The target is a VanW family protein from Brevibacillus.

Target sequence: MPAYDRHELIQKLGVDEEQVLGIYYTSMEGSTDNRKHNIVKAMRKINGEKIKPGEIFSYNEEVGNSNLAEDNWKEAHVIVNGQLTAGYGGGICQVSSTLFNAVQEAKLPIVERHTHSKTVGYVPVGQDATVAYGLLDFRFSNPFDHTLTIKAKVFDDTNVVIAILKK

Starting minibinder sequence: QAQAEARRFYELSRRLLGSPELTRKFMAFNASLREGAEEARERFLRDDAGGDPELARRIRVLFAERDRLRARLIAR

Modelled complex:
Amino acid sequence: MPAYDRHELIQKLGVDEEQVLGIYYTSMEGSTDNRKHNIVKAMRKINGEKIKPGEIFSYNEEVGNSNLAEDNWKEAHVIVNGQLTAGYGGGICQVSSTLFNAVQEAKLPIVERHTHSKTVGYVPVGQDATVAYGLLDFRFSNPFDHTLTIKAKVFDDTNVVIAILKK
Amino acid sequence: QAQAEARRFYELSRRLLGSPELTRKFMAFNASLREGAEEARERFLRDDAGGDPELARRIRVLFAERDRLRARLIAR
Repeated sequence: MPAYDRHELIQKLGVDEEQVLGIYYTSMEGSTDNRKHNIVKAMRKINGEKIKPGEIFSYNEEVGNSNLAEDNWKEAHVIVNGQLTAGYGGGICQVSSTLFNAVQEAKLPIVERHTHSKTVGYVPVGQDATVAYGLLDFRFSNPFDHTLTIKAKVFDDTNVVIAILKK
Repeated sequence: QAQAEARRFYELSRRLLGSPELTRKFMAFNASLREGAEEARERFLRDDAGGDPELARRIRVLFAERDRLRARLIAR
């Protein structure tokens, strides 16, 4: 259950409530600096993206290849079976999962979505969207005759907020 | 997990393709793929392997590996 209600999230985003088709947030509290960096970078890449009528949004196309150290992605360690394990682009699936839930609230058609085989900590079971550049993507379409906009912003160095806007 | 497989697929692609530019093109192509991929793959081979049979063979190996990895990840 989120710590913020819908009105509070909309106010933090600074958008008109009547324009919001879907909104969701997750927490990166307790994440390493590298994981937070990757989350912020992915959020910046999707923020402001417009999806024209009939267009399909691709998460991997917008965020890019997180395996590219020269593109300023950081290795983010995770604990697997009690051991720290290095992995590029840690945090990327948290952003895609946050976006998926906002898209789902907006009732937009899902074109491609994959789940983790294991429980993730940032969304309820079954509410994740796993991505892997070049292999697995998250895609949704705009079925309306008007443009949709993604608004993505991080607050208080912890709150990862994404909204789908009607404009 | 999916991110580990993505890293391994990227590293394999780098090794087999040899060119940073071609590797970026190949990975972007795979990231943009939609359903009905066969015609798109043939266009990629025609346009980007440029009549080099060995390069075309390596790209086909990578397409097969991508399909195998996707099948494994989706089945879980």

All structures and binding effects described here are computed by a model rather than measured.

What does M27A/R66K do to the starting design?

The modelled interaction gets weaker, and neither replacement is kept. In binder helix 2, Met27 rests against target Tyr133, which the small alanine hardly reaches. In helix 4, lysine preserves Arg66's contact with target Leu135 but loses its hydrogen bond to the backbone of target Gly134. Either loss could be responsible.

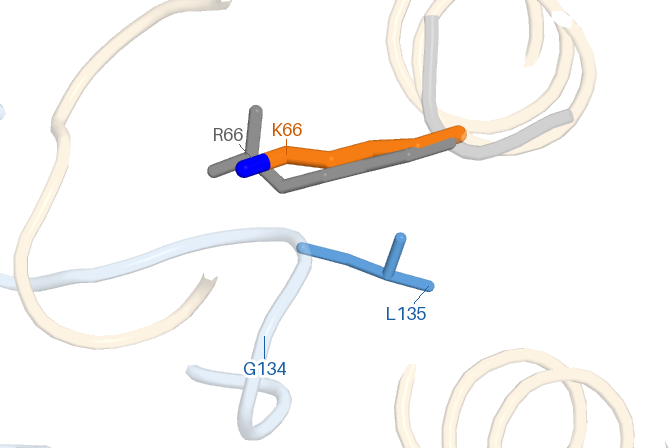
R66K beside target Gly134 and Leu135, with the old side chain in gray, the new one in orange and target residues in blue. Only one of the repeated predictions is pictured each time, with dashes for its possible hydrogen bonds; the discussion ignores those that don't recur across predictions.

How does the starting design respond to A2H/E5R/R7H/R66Q?

It is predicted to bind far more weakly, so the set is discarded. Binder Ala2 and Glu5 only graze the target, but Arg7, also in helix 1, lies against target Asn67 and Tyr88 and forms a salt bridge with Glu75. Replacing it along with binder Arg66 may remove too much support, though the model cannot place this design reliably enough to show its contacts.

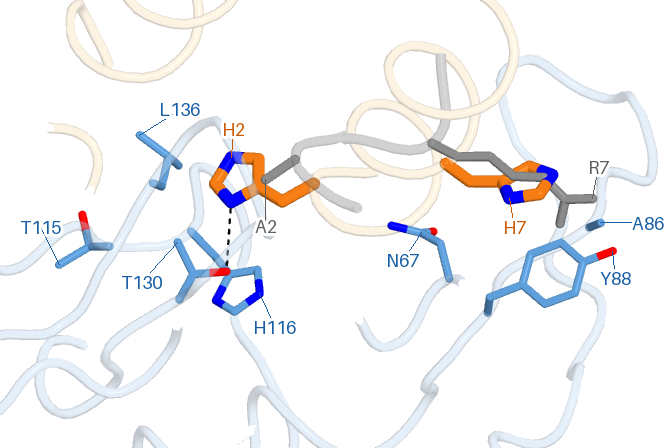
A2H and R7H, with target residues including Asn67, Tyr88, His116 and Thr130.

What happens with A31Q/L33F/R66K/L73I?

The predicted effect is negative, and the starting design stays. Gln31 in binder helix 2 adds hydrogen bonds to target Asn60, Asp137 and the Gly134 backbone. However, binder loop position 33 loses its backbone hydrogen bond to target Arg139, and Lys66 again lacks the bond to Gly134. Binder Ile73 still meets target Leu136. The losses may outweigh the new bonds, but no single replacement can be blamed.

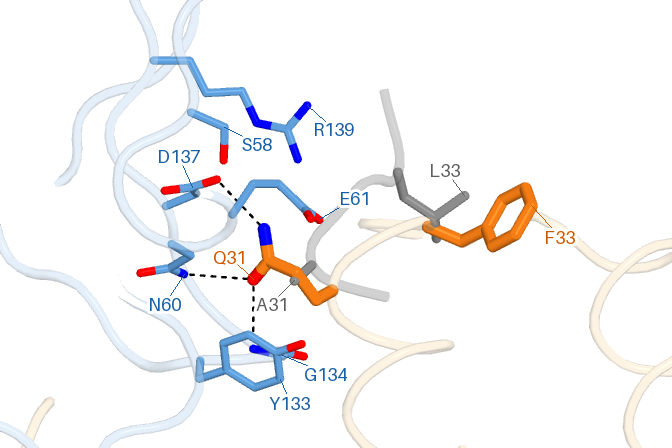
A31Q and L33F near target Asn60, Tyr133, Gly134, Asp137 and Arg139.

Does Y10F, in helix 1, make a difference?

Predicted binding is about the same, and the binder keeps Tyr10. Phenylalanine sits against target Asn67 and Leu68 just as tyrosine does, which suggests that the hydroxyl group contributes little.

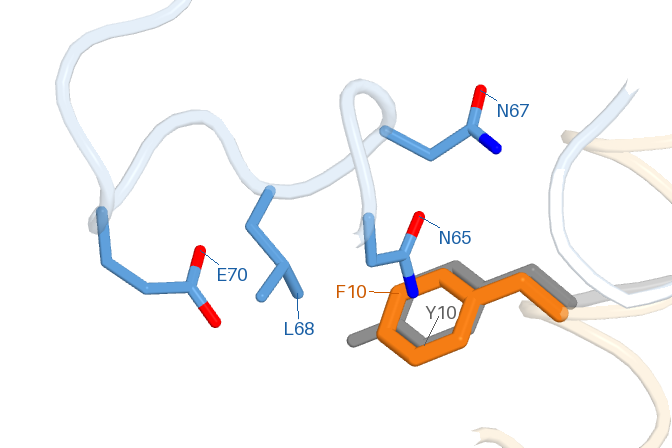
Y10F beside target Asn65, Asn67, Leu68 and Glu70.

What is the effect of A31V, in helix 2?

This replacement is expected to enhance affinity, and it gives the best design so far. Binder Val31 retains alanine's contact with target Tyr133 and its backbone hydrogen bond to Arg139, while also reaching target Asn60 and Glu61. Its branched, nonpolar side chain probably fills space that alanine leaves empty. Elsewhere, binder Gln3 gains contact with target Cys93, and binder Arg7 loses its salt bridge.

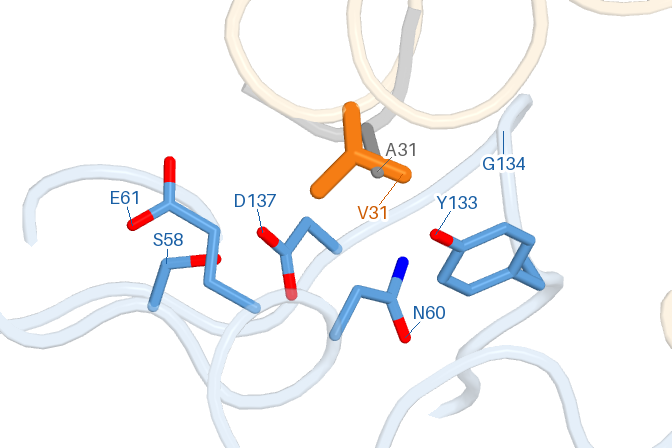
A31V among target Ser58, Asn60, Glu61, Tyr133 and Asp137.

With Val31 in place, how does Y10N fare?

The modelled interaction is essentially unchanged, so the replacement is not adopted. The binder trades ring contacts with target Asn67 and Leu68 for a hydrogen bond to Asn65, while its Arg7 and Arg34 gain salt bridges to target Glu75 and Glu61, respectively. An aromatic ring appears dispensable here, perhaps because polar contacts compensate.

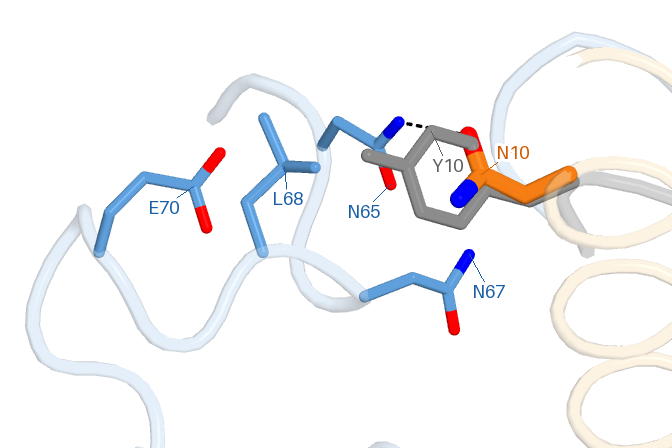
Y10N with target Asn65, Asn67, Leu68 and Glu70.

What follows from adding R7Q/L73F to the Val31 design?

The result is less likely to bind, by the model, and is set aside. Binder position 7 gives up contact with target Tyr88 and makes a backbone hydrogen bond to Asn67. In helix 4, Phe73 meets target Leu136 as leucine does, but its neighbour Ile74 loses that contact. The larger ring may disturb the fit, although its effect cannot be separated from that of Gln7.

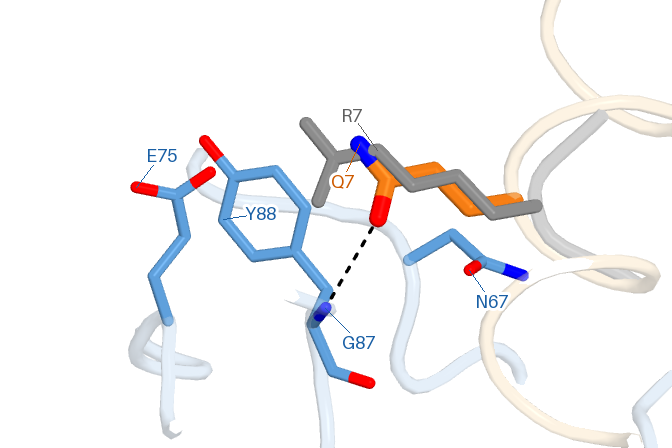
R7Q near target Asn67, Glu75, Gly87 and Tyr88.

How does A2G/R7Y compare with the best design so far?

The predicted effect is neutral, and the pair is not carried forward. Binder Tyr7 maintains arginine's contact with target Tyr88 and adds both packing and a backbone hydrogen bond at Asn67. Gly2, like alanine, only skims the target. Position 7 therefore seems able to do without a positive charge.

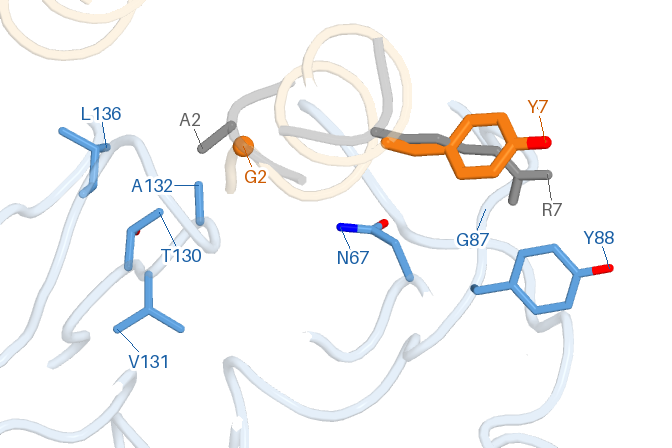
R7Y and A2G, with target residues including Asn67, Tyr88, Thr130 and Ala132.

What does the model make of E5K/L69Y/L73T/R76P?

It predicts weaker binding, so the Val31 design stands. In binder helix 4, Tyr69 extends leucine's contact with target Leu135 to Leu136, and Thr73 still touches Leu136, but Ile74 no longer does. Binder positions 5 and 76 have little contact before or after. More polar side chains may suit the two target leucines poorly, though this combination does not isolate a cause.

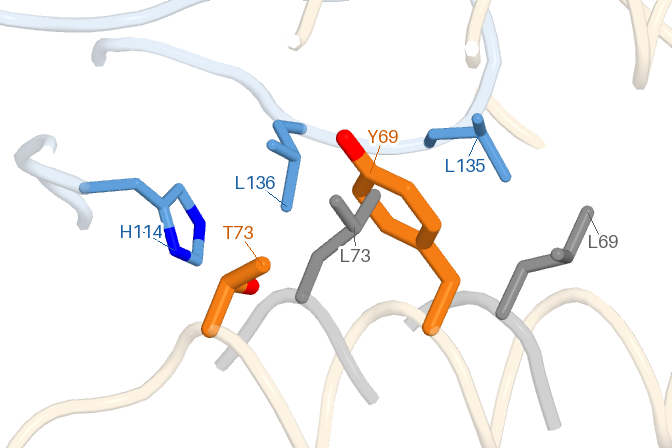
L73T and L69Y beside target His114, Leu135 and Leu136.

How does I59V, in helix 4, affect the design?

Expected affinity stays about level, and the binder retains Ile59. Neither side chain makes lasting contact with the target, so trimming a methyl group here probably leaves the interface as it is.

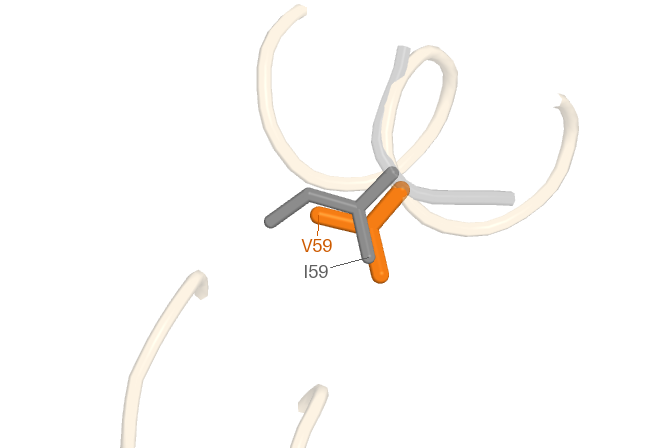
I59V in the binder, with no target residue close enough to be drawn.

What comes of P20R/N30L, both in helix 2?

The design is predicted to bind more tightly, and both replacements join Val31 in the best design so far. Binder Pro20 has no stable target contact, whereas Arg20 forms a salt bridge with target Glu70. Leu30 touches target Gly134 more lightly than asparagine does, and binder Arg7 regains its pairing with target Glu75. Better charge matching is a plausible explanation, but neither replacement is tested alone.

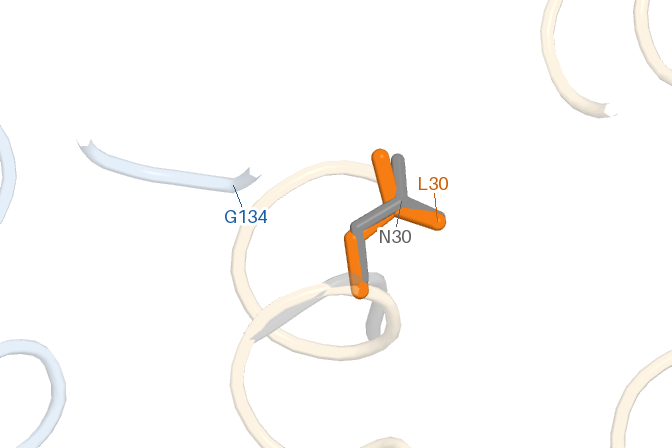
N30L next to target Gly134.

How does this updated design take S32Y/R70F?

The modelled interaction gets much weaker, and the pair is dropped. Arg70 in binder helix 4 forms a salt bridge with target Glu112, hydrogen bonds to the Leu135 backbone and lies along that leucine. Phenylalanine can make neither polar bond and instead meets target His114 and Leu136, both of which binder Ile74 loses. These losses probably outweigh the closer contact that binder Tyr32 makes with target Glu61.

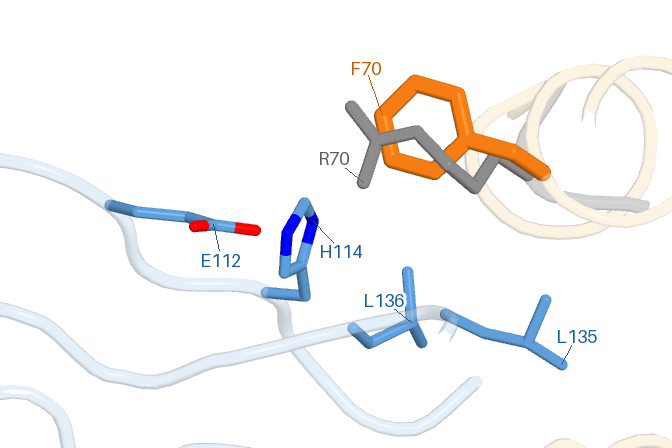
R70F among target Glu112, His114, Leu135 and Leu136.

What is expected of Q3L/V31D?

The pair is expected to reduce affinity sharply and is not kept. Binder Asp31 hydrogen bonds to target Asn60 and the Gly134 backbone, but it loses valine's contacts with Glu61 and Arg139 and brings a negative charge close to target Asp137. Repulsion is a likely contributor. Binder Leu3, which touches target Cys93, also lacks glutamine's hydrogen bond to the backbone of target Val131.

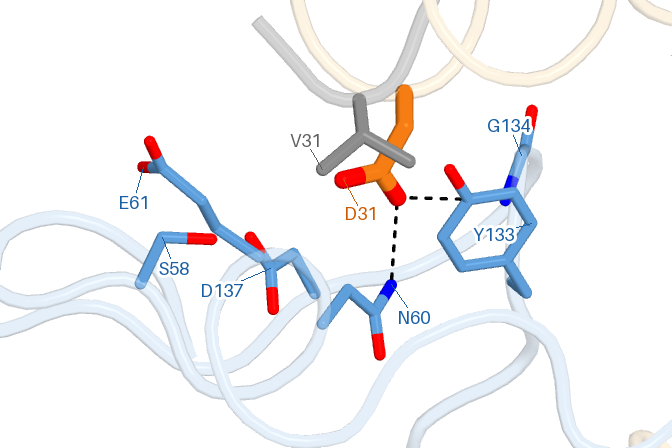
V31D near target Asn60, Glu61, Tyr133, Gly134 and Asp137.

Where does Q3E/A6P/M27L/R34V leave the design?

By the model it is less likely to bind, so the best design so far is unchanged. Binder position 3 exchanges its bond to target Val131 for contact with Val78 and Cys93. Binder Pro6 and Leu27 preserve contacts with target Ala132 and Tyr133, and Val34 removes a positive charge near target Arg139. However, binder Arg7 and Arg20 both lose their salt bridges. Those losses may matter, as may strain from a proline within helix 1.

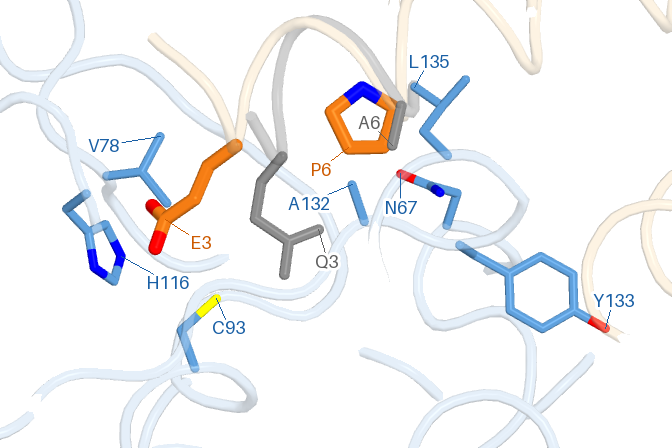
Q3E and A6P, with target residues including Val78, Cys93, Ala132 and Tyr133.

What happens when Q3H/Y10H/R34M/R70I is introduced?

The predicted effect is strongly negative, and the set is rejected. No dependable bound arrangement emerges, so the new contacts are unknown. Isoleucine cannot reproduce binder Arg70's polar bonds to target Glu112 and Leu135, making it a reasonable suspect. Still, the binder residues facing target Val131, Leu68 and Arg139 change too.

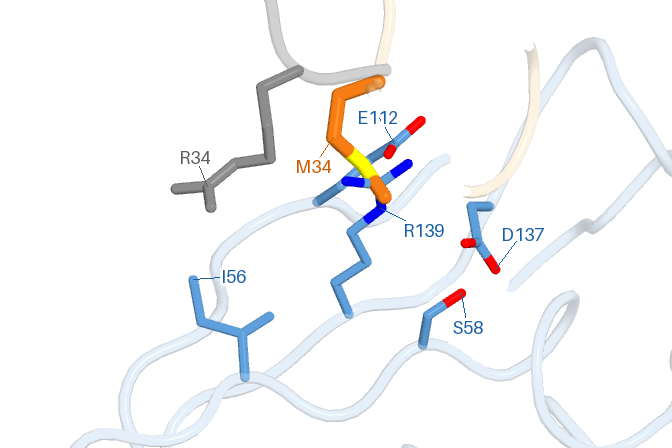
R34M laid onto the earlier design's pose, near target Ile56, Ser58, Glu112, Asp137 and Arg139.

How does A2L/R7E, in helix 1, turn out?

This design is predicted to bind more weakly and is not retained. Binder Leu2 settles against target Thr130, Ala132 and Leu136, which alanine only brushes. Glu7, however, loses most of arginine's contact with target Asn67 and Tyr88 and cannot form its salt bridge with Glu75. The shorter, acidic side chain may cost more than the leucine adds.

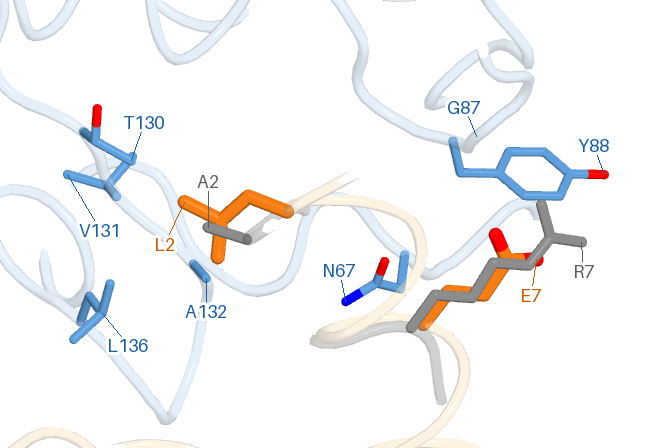
A2L and R7E near target Asn67, Tyr88, Thr130, Ala132 and Leu136.

Does R76Q, at the binder's C terminus, alter the prediction?

Modelled binding hardly changes, and Arg76 stays. Arginine makes only glancing contact with target His116 and Ser117, and glutamine just grazes His116, so this position probably offers little with either residue.

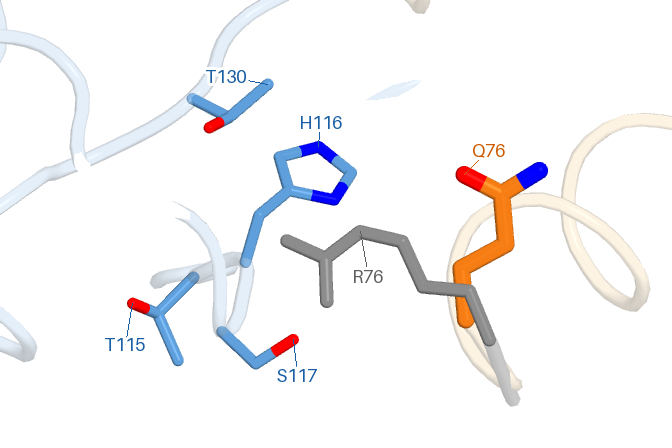
R76Q beside target Thr115, His116, Ser117 and Thr130.

What is the result of A6S/L12R/E21P/M27F?

The modelled interaction gets stronger, and all four replacements are kept. Ser6 in binder helix 1 preserves alanine's contact with target Ala132 and adds hydrogen bonds to Asn67 and the Tyr133 backbone. Phe27 in helix 2 extends methionine's contact with target Tyr133 to Gly134. Binder positions 12 and 21 make no lasting target contact before or after. The new hydroxyl and broader ring may explain the gain, though neither is isolated. It comes even as binder Gln3 loses its bond to target Val131 and binder Arg7 lets go of target Glu75 and Tyr88.

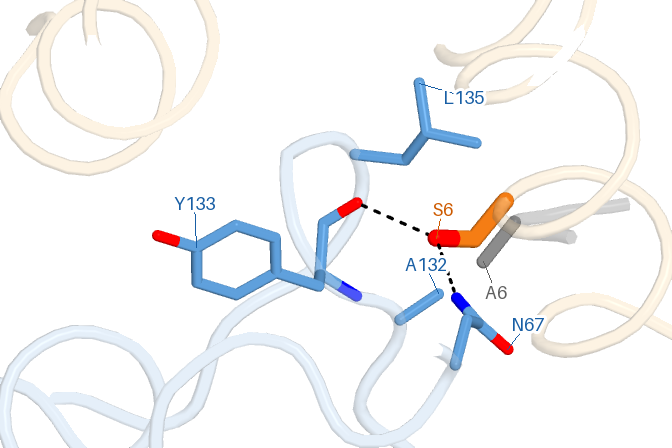
A6S among target Asn67, Ala132, Tyr133 and Leu135.

The best design overall carries A6S/L12R/P20R/E21P/M27F/N30L/A31V. It is predicted to bind far more tightly than the starting design, and the model is confident in its interface.

Final sequence: QAQAESRRFYERSRRLLGSRPLTRKFFAFLVSLREGAEEARERFLRDDAGGDPELARRIRVLFAERDRLRARLIAR

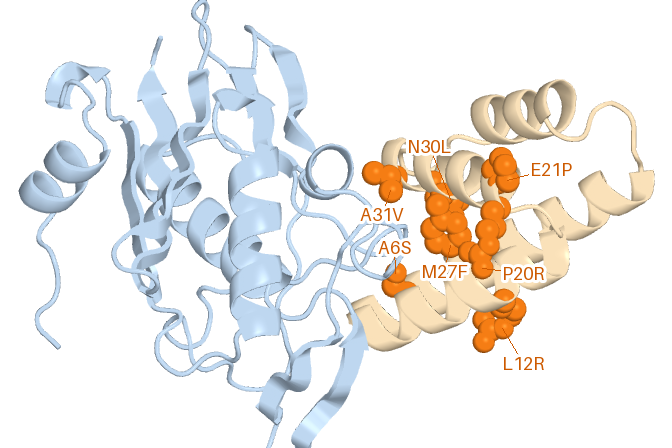
The final complex, with the target in pale blue, the binder in pale orange and side chains that differ from the start as orange spheres.

The predictions favor a binder that covers the target loop from Ala132 to Leu136 with nonpolar side chains while hydrogen bonding to its backbone. Binder Phe9, Leu69, Leu73 and Ile74 surround the two target leucines. Binder Arg66 and Arg70 bond to the loop's backbone, with Arg70 also pairing with target Glu112. Every design that replaces either arginine has weaker predicted binding, although other replacements always accompany the change.

The clearest single preference is for compact, nonpolar valine at binder position 31. Evidence from combinations also favors a small hydrogen-bonding side chain at 6, an aromatic ring at 27, and a positive charge at 20 facing target Glu70, where binder Arg24 also pairs with Glu70 and Asp71. Binder positions 10, 59 and 76 tolerate the single replacements tried, and position 7 accepts tyrosine alongside Gly2. With the same caution about combined replacements, the predictions argue against an acidic residue at binder position 7 or near target Asp137, alanine at 27, proline at 6, and a nonpolar substitute for Arg70.